# Reading a nanobody interface on an SseB domain protein

The starting design is a nanobody that sits against a helix and a neighbouring strand of its target, the SseB protein N-terminal domain-containing protein from Streptosporangium saharense. All structures and binding effects described here come from computational prediction, not from laboratory measurement.

Target sequence: MTSALFVPVRRGRIANSLRLFTTPGGERIVAAFTSSARLRFVLGVGHPWVRLAYPALRALIRELEVDRVVVDPVAMPIRRHHGRSVA

Starting nanobody: EVQLVESGGGLVQPGRSLTLSCAASGFTFSNSVLGWYRQAPGKQRELVAAILEGLTTSADSVKGRFTISRDNAKNSIYLQMNSLRPEDTALYYCAIKKYNADSGRYTDDDGYWGQGTQVTVSS

Co-folded model of the target and the binder:
């Protein structure tokens, strides 16, 4: 019974950490994808991920300040830094 | 019969480090969300960090300073706490949310909990 989603992570030396994103409206979200192809399209070919069932993802983030899980987003707002003088 | 025993707490000066341990018995970690929580007097309990298999999360207030890990061979969970601050003072305890295949859910907030270990950061 296949239940796994593709969930973006940051690779670590010992463990991977779940990657969180912030929407333009200020919401903290977790993104999950139904295929690696969709993930690569949105986040780039080399972006790391893990397979994780949806109930496990929800349990992992339940008490964090995460507003929602978005499945198969078409774009991710990425906040890098606020270099207004150049951007 | 599931028992969780925390250790490693103590009184330390700001900027120092501590490693907390949580030994589990009567339980194996497979398909379980393992977490460290803390509660300061008069405050609500808050999640500090959680781990499921090799995937971790942490609260923004401790990100970059605290690291959760697990050792399946020792049936233990750890919290490495670096750059400790007075606001980290709290009772720290571990908890387990186990997957229930019959319901398709993990246990709720009243899952298995330890008794806690006190961390006090002060001059």
């Amino acid at each position: 019974m296949t239940s796994a989603l593709f969930v973006p992570v940051r690779r670590g030396r010992i463990a991977n950490s779940l990657r969180l994103f912030t929407t333009p409206g200020g919401e903290r979200i977790v993104a999950a994808f139904t295929s690696s192809a969709r993930l690569r399209f949105v986040l780039g070919v080399g972006h790391p991920w893990v397979r994780l069932a949806y109930p496990a993802l929800r349990a992992l983030i339940r008490e964090l300040e995460v507003d929602r899980v978005v499945v198969d987003p078409v774009a991710m707002p990425i906040r890098r830094h606020h270099g207004r003088s150049v951007a | 019969e599931v028992q969780l025993v925390e250790s490693g707490g103590g009184l330390v000066q700001p900027g120092r480090s501590l490693t907390l341990s949580c030994a589990a018995s009567g339980f194996t970690f497979s398909n379980s969300v393992l977490g460290w929580y803390r509660q300061a007097p008069g405050k609500q309990r808050e999640l500090v960090a959680a781990i499921l298999e090799g995937l971790t999360t942490s609260a923004d207030s401790v990100k970059g300073r605290f690291t959760i890990s697990r050792d399946n061979a020792k049936n233990s969970i750890y919290l490495q706490m670096n750059s400790l601050r007075p606001e980290d003072t709290a009772l720290y305890y571990c908890a387990i949310k186990k997957y229930n295949a019959d319901s398709g859910r993990y246990t709720d907030d009243d899952g298995y909990w330890g008794q806690g270990t006190q961390v006090t950061v002060s001059s």

Residues are numbered sequentially along each chain, without an antibody numbering scheme. The binder's CDR2 loop pairs with the backbone of target Asn16 and Leu18. CDR1 and CDR3 rest on the target helix around Ala59, while framework residues Tyr37, Arg45 and Leu47 meet target Glu63. Each trial is compared with the parent sequence, meaning the best design so far.

## Trial 1: K98E

Problem: Binder Lys98 in CDR3 has no stable contact with the target. Does reversing its charge matter?

Solution: Predicted affinity decreases, and the mutation is dropped. Glu98 makes no stable contact either, so the contacts do not explain the loss.

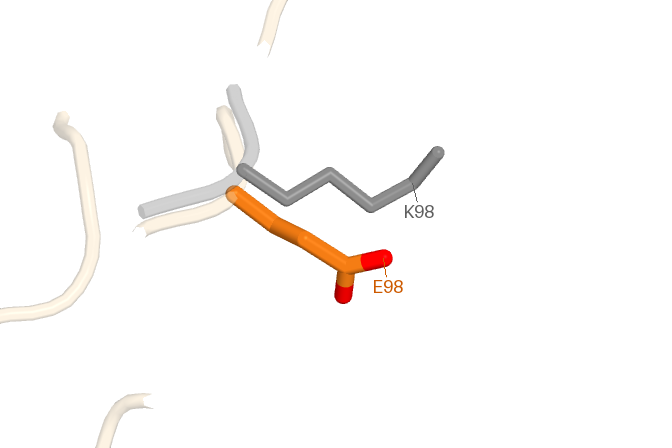
K98E, with no target residue near enough to draw; close-ups show the old side chain in gray, the new in orange and target residues in blue. Only one of the repeated predictions is pictured each time, with dashes for its possible hydrogen bonds; a bond that most other predictions lack is treated as absent in the text.

## Trial 2: V33I+G104S

Problem: Binder Val33 in CDR1 rests on target Ala59 and Leu60, while Gly104 in CDR3 grazes target Pro55. What happens when both grow?

Solution: The pair is predicted to be tolerated, but is not kept. The pose shifts, with Ile33 retaining target Ala59 and Ser104 reaching target Arg58. Gains and losses across the interface may cancel.

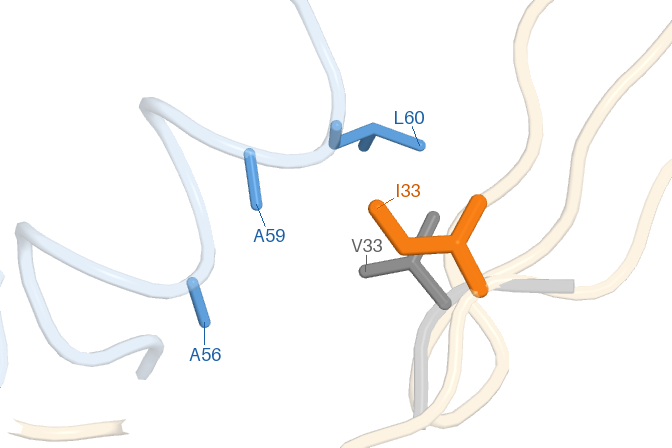
V33I beside target Ala56, Ala59 and Leu60.

## Trial 3: I51W

Problem: Binder Ile51 in CDR2 only brushes target Leu60. How does a bulky tryptophan fare?

Solution: The variant is a poorer predicted binder and is set aside. Trp51 reaches target Ala15 and binder Lys97 gains a salt bridge to target Glu63, but binder Val33 loses target Leu60. The ring may disturb packing against the helix.

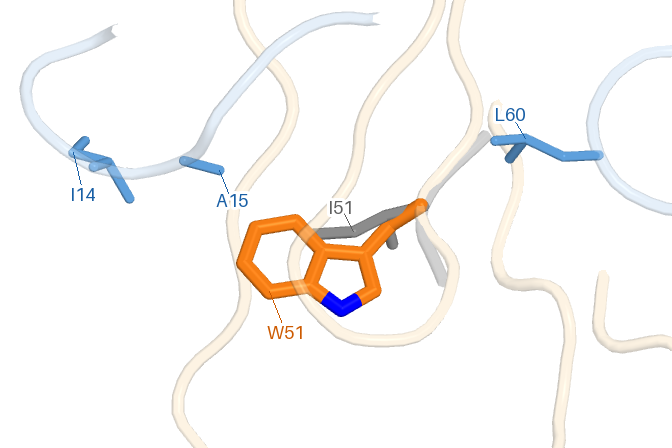
I51W beside target Ile14, Ala15 and Leu60.

## Trial 4: K97A

Problem: Binder Lys97 in CDR3 lies near target Arg62, which is also positive. What does removing the lysine's charge and length do?

Solution: It is predicted to be severely damaging, so lysine stays. No reliable pose emerges. Target Glu63 is also nearby, and attraction to it may outweigh the repulsion.

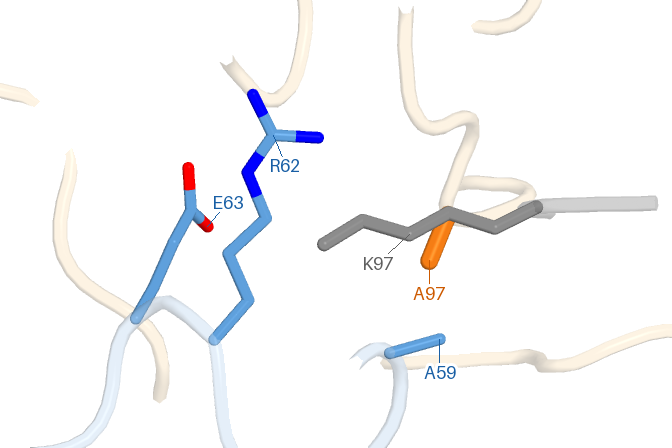
K97A overlaid on the parent's pose, with target Ala59, Arg62 and Glu63.

## Trial 5: T56I

Problem: Binder Thr56 in CDR2 pairs backbone to backbone with target Asn16 and Leu18, and its hydroxyl bonds to the Asn16 backbone. What follows from nonpolar isoleucine?

Solution: Predicted affinity is about unchanged, and the parent sequence stands. Ile56 keeps the backbone pairing and leans on target Ser17, suggesting that the main chain matters more here than the hydroxyl.

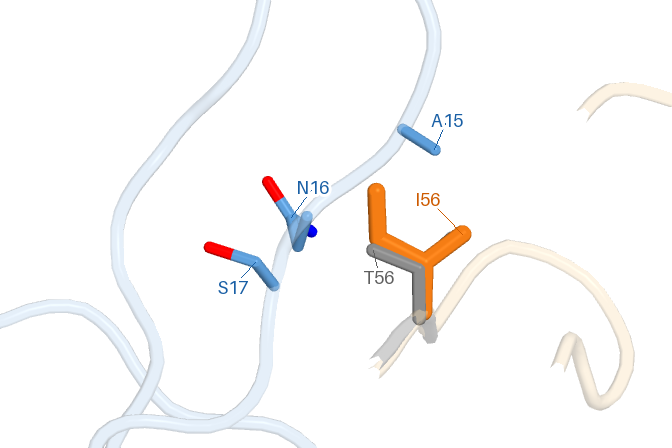
T56I beside target Ala15, Asn16 and Ser17.

## Trial 6: T57F

Problem: Binder Thr57 in CDR2 nestles against target Leu18, Leu60 and Leu64. How does phenylalanine suit this hydrophobic patch?

Solution: The modelled interaction gets much weaker, with no dependable pose, and the mutation is rejected. The ring matches the leucines chemically but is probably too large.

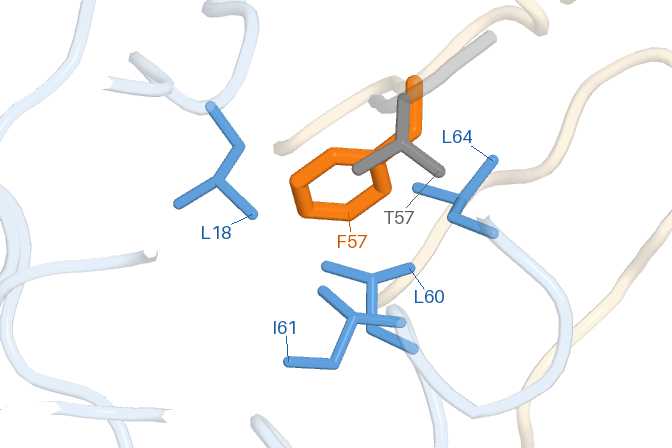
T57F overlaid on the parent's pose, with target Leu18, Leu60, Ile61 and Leu64.

## Trial 7: T57Y+K97W

Problem: Binder Thr57 touches those target leucines, and Lys97 neighbours target Arg62. What if both become aromatic?

Solution: Predicted affinity decreases sharply, and neither mutation is kept. The binder cannot be placed with confidence. Crowding and lost charge are both plausible causes, but this trial cannot separate them.

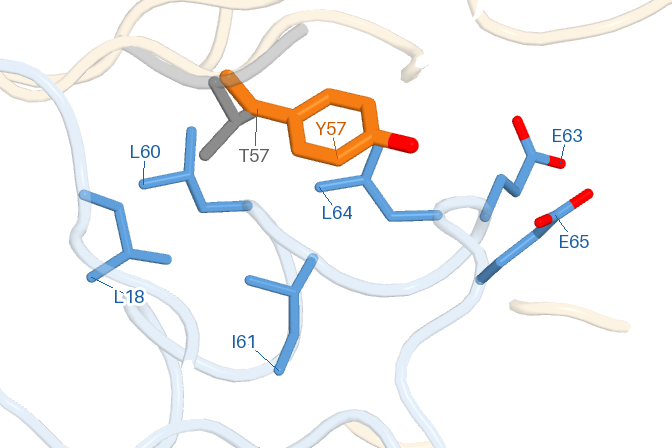
T57Y overlaid on the parent's pose, with target residues including Leu18, Leu60 and Leu64.

## Trial 8: K97R+G104D

Problem: Binder Lys97 sits by target Arg62, and Gly104 skims target Pro55. What do arginine and aspartate do in their places?

Solution: Together they are predicted to strengthen binding, and both enter the parent sequence. Arg97, still near target Arg62, hydrogen-bonds to the backbone of target Ala59, while Asp104 remains marginal. Arginine's longer reach may be responsible, although neither mutation is tested alone.

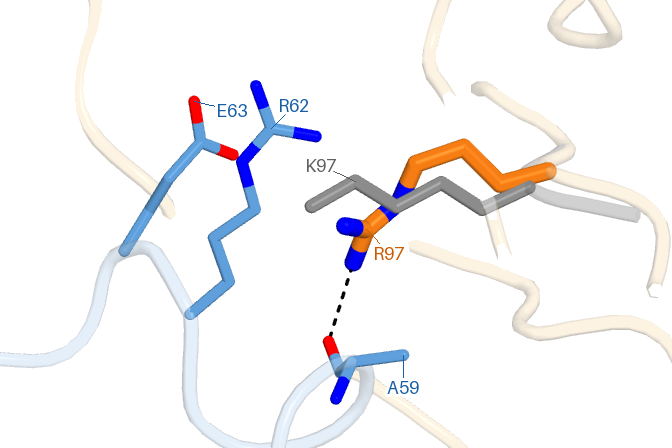
K97R beside target Ala59, Arg62 and Glu63.

## Trial 9: T57N

Problem: Binder Thr57 contacts target Leu18, Leu60 and Leu64, and now also hydrogen-bonds to the Leu60 backbone. How does asparagine compare?

Solution: This variant is a far poorer predicted binder and is discarded. It has no trustworthy pose. In this parent, an amide may be unable to replace threonine's packing and hydrogen bond.

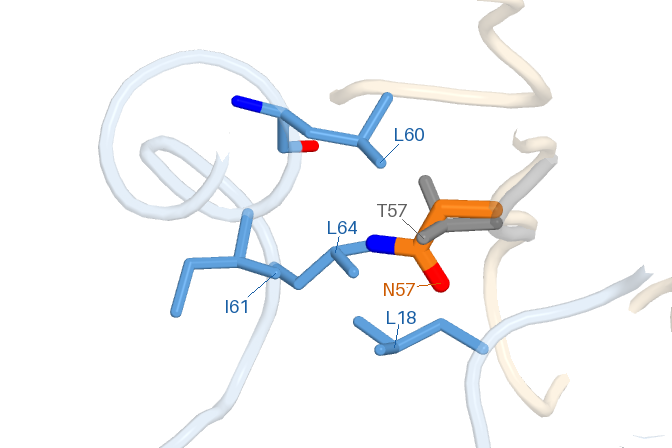
T57N overlaid on the parent's pose, with target Leu18, Leu60, Ile61 and Leu64.

## Trial 10: T57W

Problem: What happens when tryptophan replaces binder Thr57 against the same target leucines?

Solution: The mutation is predicted to weaken binding greatly, so threonine remains. No convincing pose is found, and excess bulk is again the likely cause.

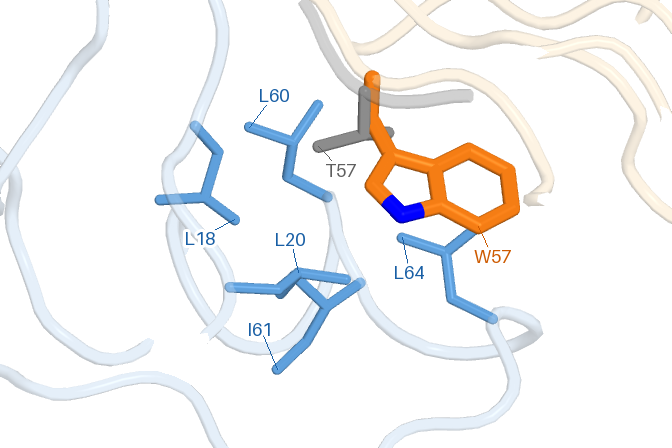
T57W overlaid on the parent's pose, with target residues including Leu18, Leu20, Leu60 and Leu64.

## Trial 11: R97G

Problem: Binder Arg97 bonds to the backbone of target Ala59, close to the like charge of target Arg62. What is the effect of glycine?

Solution: Predicted affinity decreases steeply, and arginine is retained. The pose becomes uncertain. As with alanine, losing a long, positive side chain probably matters, and glycine may also loosen the loop.

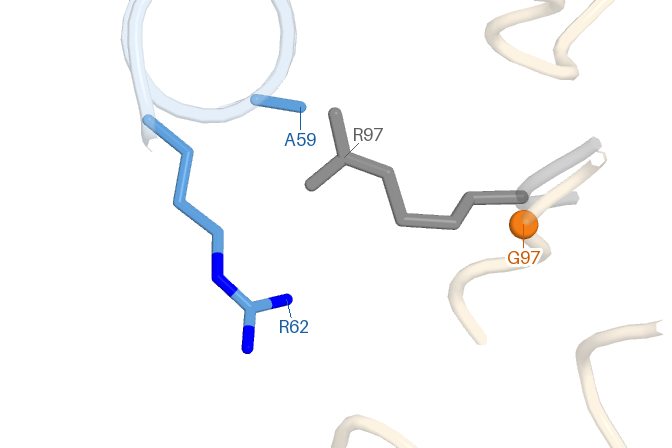
R97G overlaid on the parent's pose, with target Ala59 and Arg62.

## Trial 12: Y106P

Problem: Binder Tyr106 in CDR3 lies across target Pro55, Ala56 and Ala59. How does the design respond to proline?

Solution: The mutation is predicted to be advantageous and joins the parent sequence. Pro106 has no stable target contact, but binder Tyr99 now covers target Pro55 and Ala56. Binder Arg97 trades its bond to target Ala59 for a salt bridge with target Glu63, and binder Thr57 loses target Leu18. Proline's restricted backbone may reshape CDR3 so that other residues fit better.

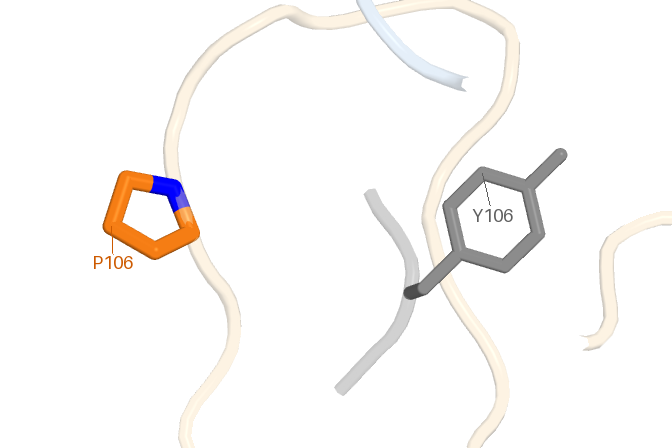
Y106P with the parent overlaid on the variant's pose, and no target residue near enough to draw.

## Trial 13: R97Y

Problem: Binder Arg97 now pairs with target Glu63 while staying near target Arg62. What does tyrosine do here?

Solution: The modelled interaction gets far weaker, and the mutation is dropped. Tyr97 lies against target Arg62 and bonds to the backbone of target Ala59, but cannot form the salt bridge. Together with alanine and glycine, this suggests that the position needs positive charge.

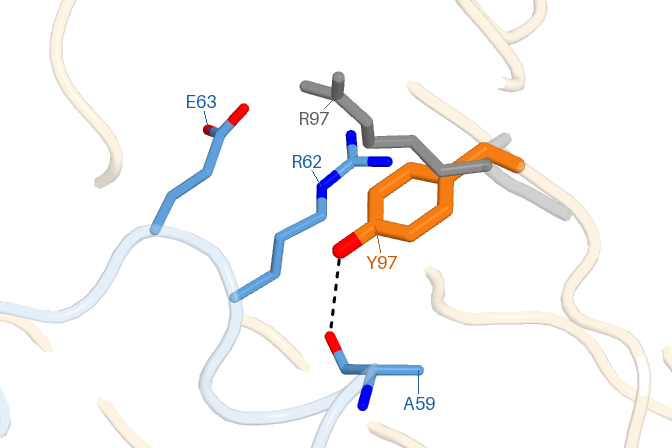
R97Y beside target Ala59, Arg62 and Glu63.

## Trial 14: S58I

Problem: Binder Ser58 in CDR2 makes only glancing contact with target Leu64. Does isoleucine change anything?

Solution: It is predicted to be tolerated, with no clear gain, and is not adopted. Binder Thr57 regains target Leu18, but Ile58 stays peripheral, which may explain the indifference.

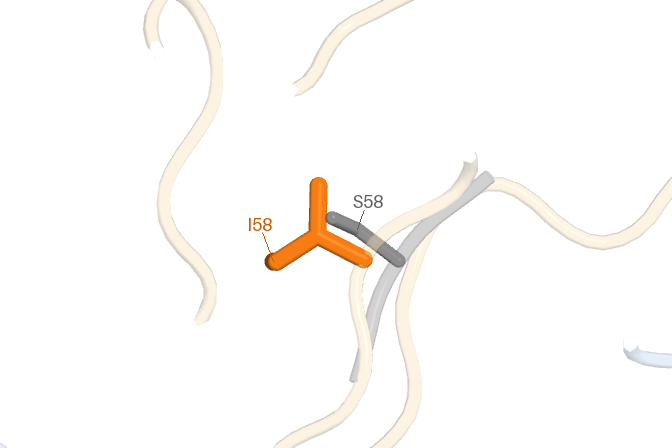
S58I, with no target residue near enough to draw.

## Trial 15: L55A+S103W

Problem: Binder Leu55 in CDR2 contacts target Asn16, Ser17, Leu18 and Leu60, while Ser103 in CDR3 grazes target Pro55. What if the first shrinks and the second grows?

Solution: The pair is predicted to be highly damaging and is rejected. No reliable pose remains. Alanine may remove a hydrophobic link between the target's strand and helix, or tryptophan may clash; neither effect is isolated.

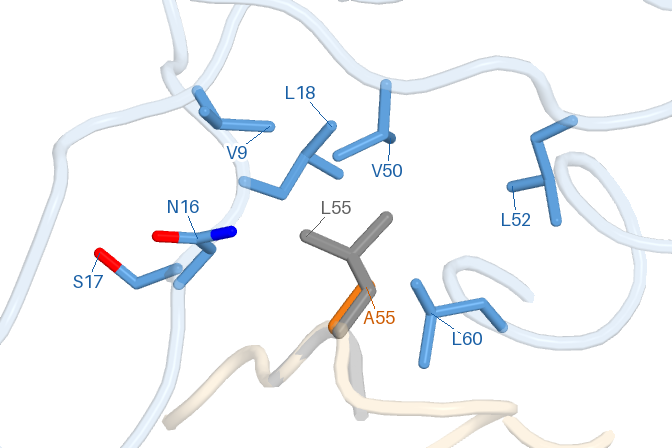
L55A overlaid on the parent's pose, with target residues including Asn16, Ser17, Leu18 and Leu60.

## Trial 16: T57N

Problem: In the parent sequence carrying Pro106, binder Thr57 touches target Leu60 and Leu64. How does asparagine fare in this setting?

Solution: Predicted affinity increases, and the mutation is carried forward. Asn57 contacts target Ser17, Leu18 and Leu64 and hydrogen-bonds to the Leu18 backbone, while binder Leu55 gains target Val50. Only Y106P separates this variant from that of trial 9, so the proline may alter the seating enough for the amide to reach the strand.

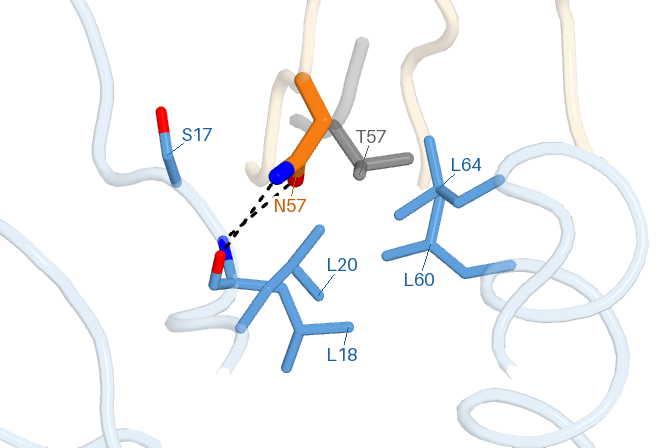
T57N beside target Ser17, Leu18, Leu20, Leu60 and Leu64.

## Trial 17: N57M

Problem: Binder Asn57 touches target Ser17, Leu18 and Leu64 and bonds to the strand's backbone. What does flexible, nonpolar methionine do?

Solution: It gives a much poorer predicted binder, so asparagine stays. Met57 spreads over target Leu18, Leu20, Leu60, Ile61 and Leu64 but lacks the hydrogen bond. Broader hydrophobic contact apparently cannot replace a compact, polar fit.

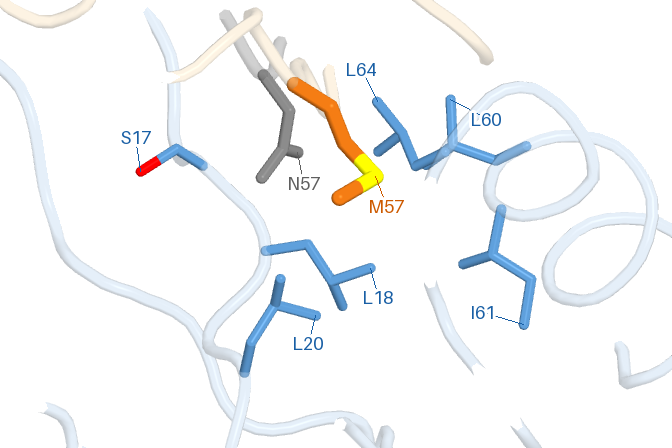
N57M beside target Ser17, Leu18, Leu20, Leu60, Ile61 and Leu64.

## Trial 18: A101L

Problem: Binder Ala101 in CDR3 just reaches target Pro55. What comes of extending it to leucine?

Solution: The mutation is predicted to weaken binding severely and is not kept. With no credible pose, contacts cannot explain the result, though crowding near the helix is possible.

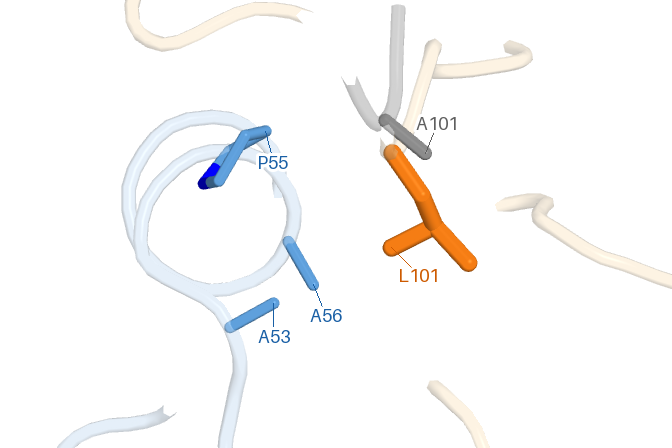
A101L overlaid on the parent's pose, with target Ala53, Pro55 and Ala56.

## The resulting design

The best design overall carries T57N+K97R+G104D+Y106P. It is a far better predicted binder than the start, and its interface is modelled with moderate confidence.

Final nanobody: EVQLVESGGGLVQPGRSLTLSCAASGFTFSNSVLGWYRQAPGKQRELVAAILEGLTNSADSVKGRFTISRDNAKNSIYLQMNSLRPEDTALYYCAIRKYNADSDRPTDDDGYWGQGTQVTVSS

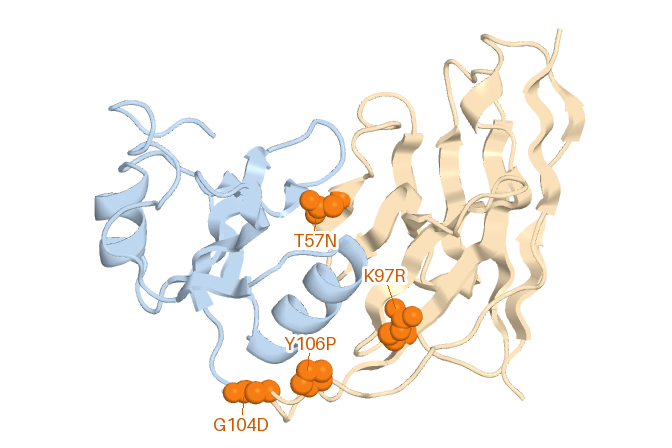
The final complex, with the target in pale blue, the binder in pale orange and the mutated side chains as orange spheres.

## What this target wants from a binder

Along the target helix, the predictions favor a long, positive side chain at binder position 97, where arginine pairs with target Glu63 despite nearby Arg62. Binder Tyr37 also hydrogen-bonds to that glutamate. Binder Val33, Leu47, Leu52 and Tyr99 supply nonpolar and aromatic packing, and Asp104 meets target Tyr54. Binder Pro106 appears to help indirectly, through loop shape.

Along the target strand, they favor backbone pairing at binder position 56, probably a hydrophobic side chain at 55, and a compact, polar one at 57. That means threonine with binder Tyr106, but asparagine with Pro106, so a rejected mutation can deserve another look after the interface changes.

The predictions argue against aromatic residues or methionine at binder position 57, uncharged residues at 97, tryptophan at 51, glutamate at 98 and leucine at 101.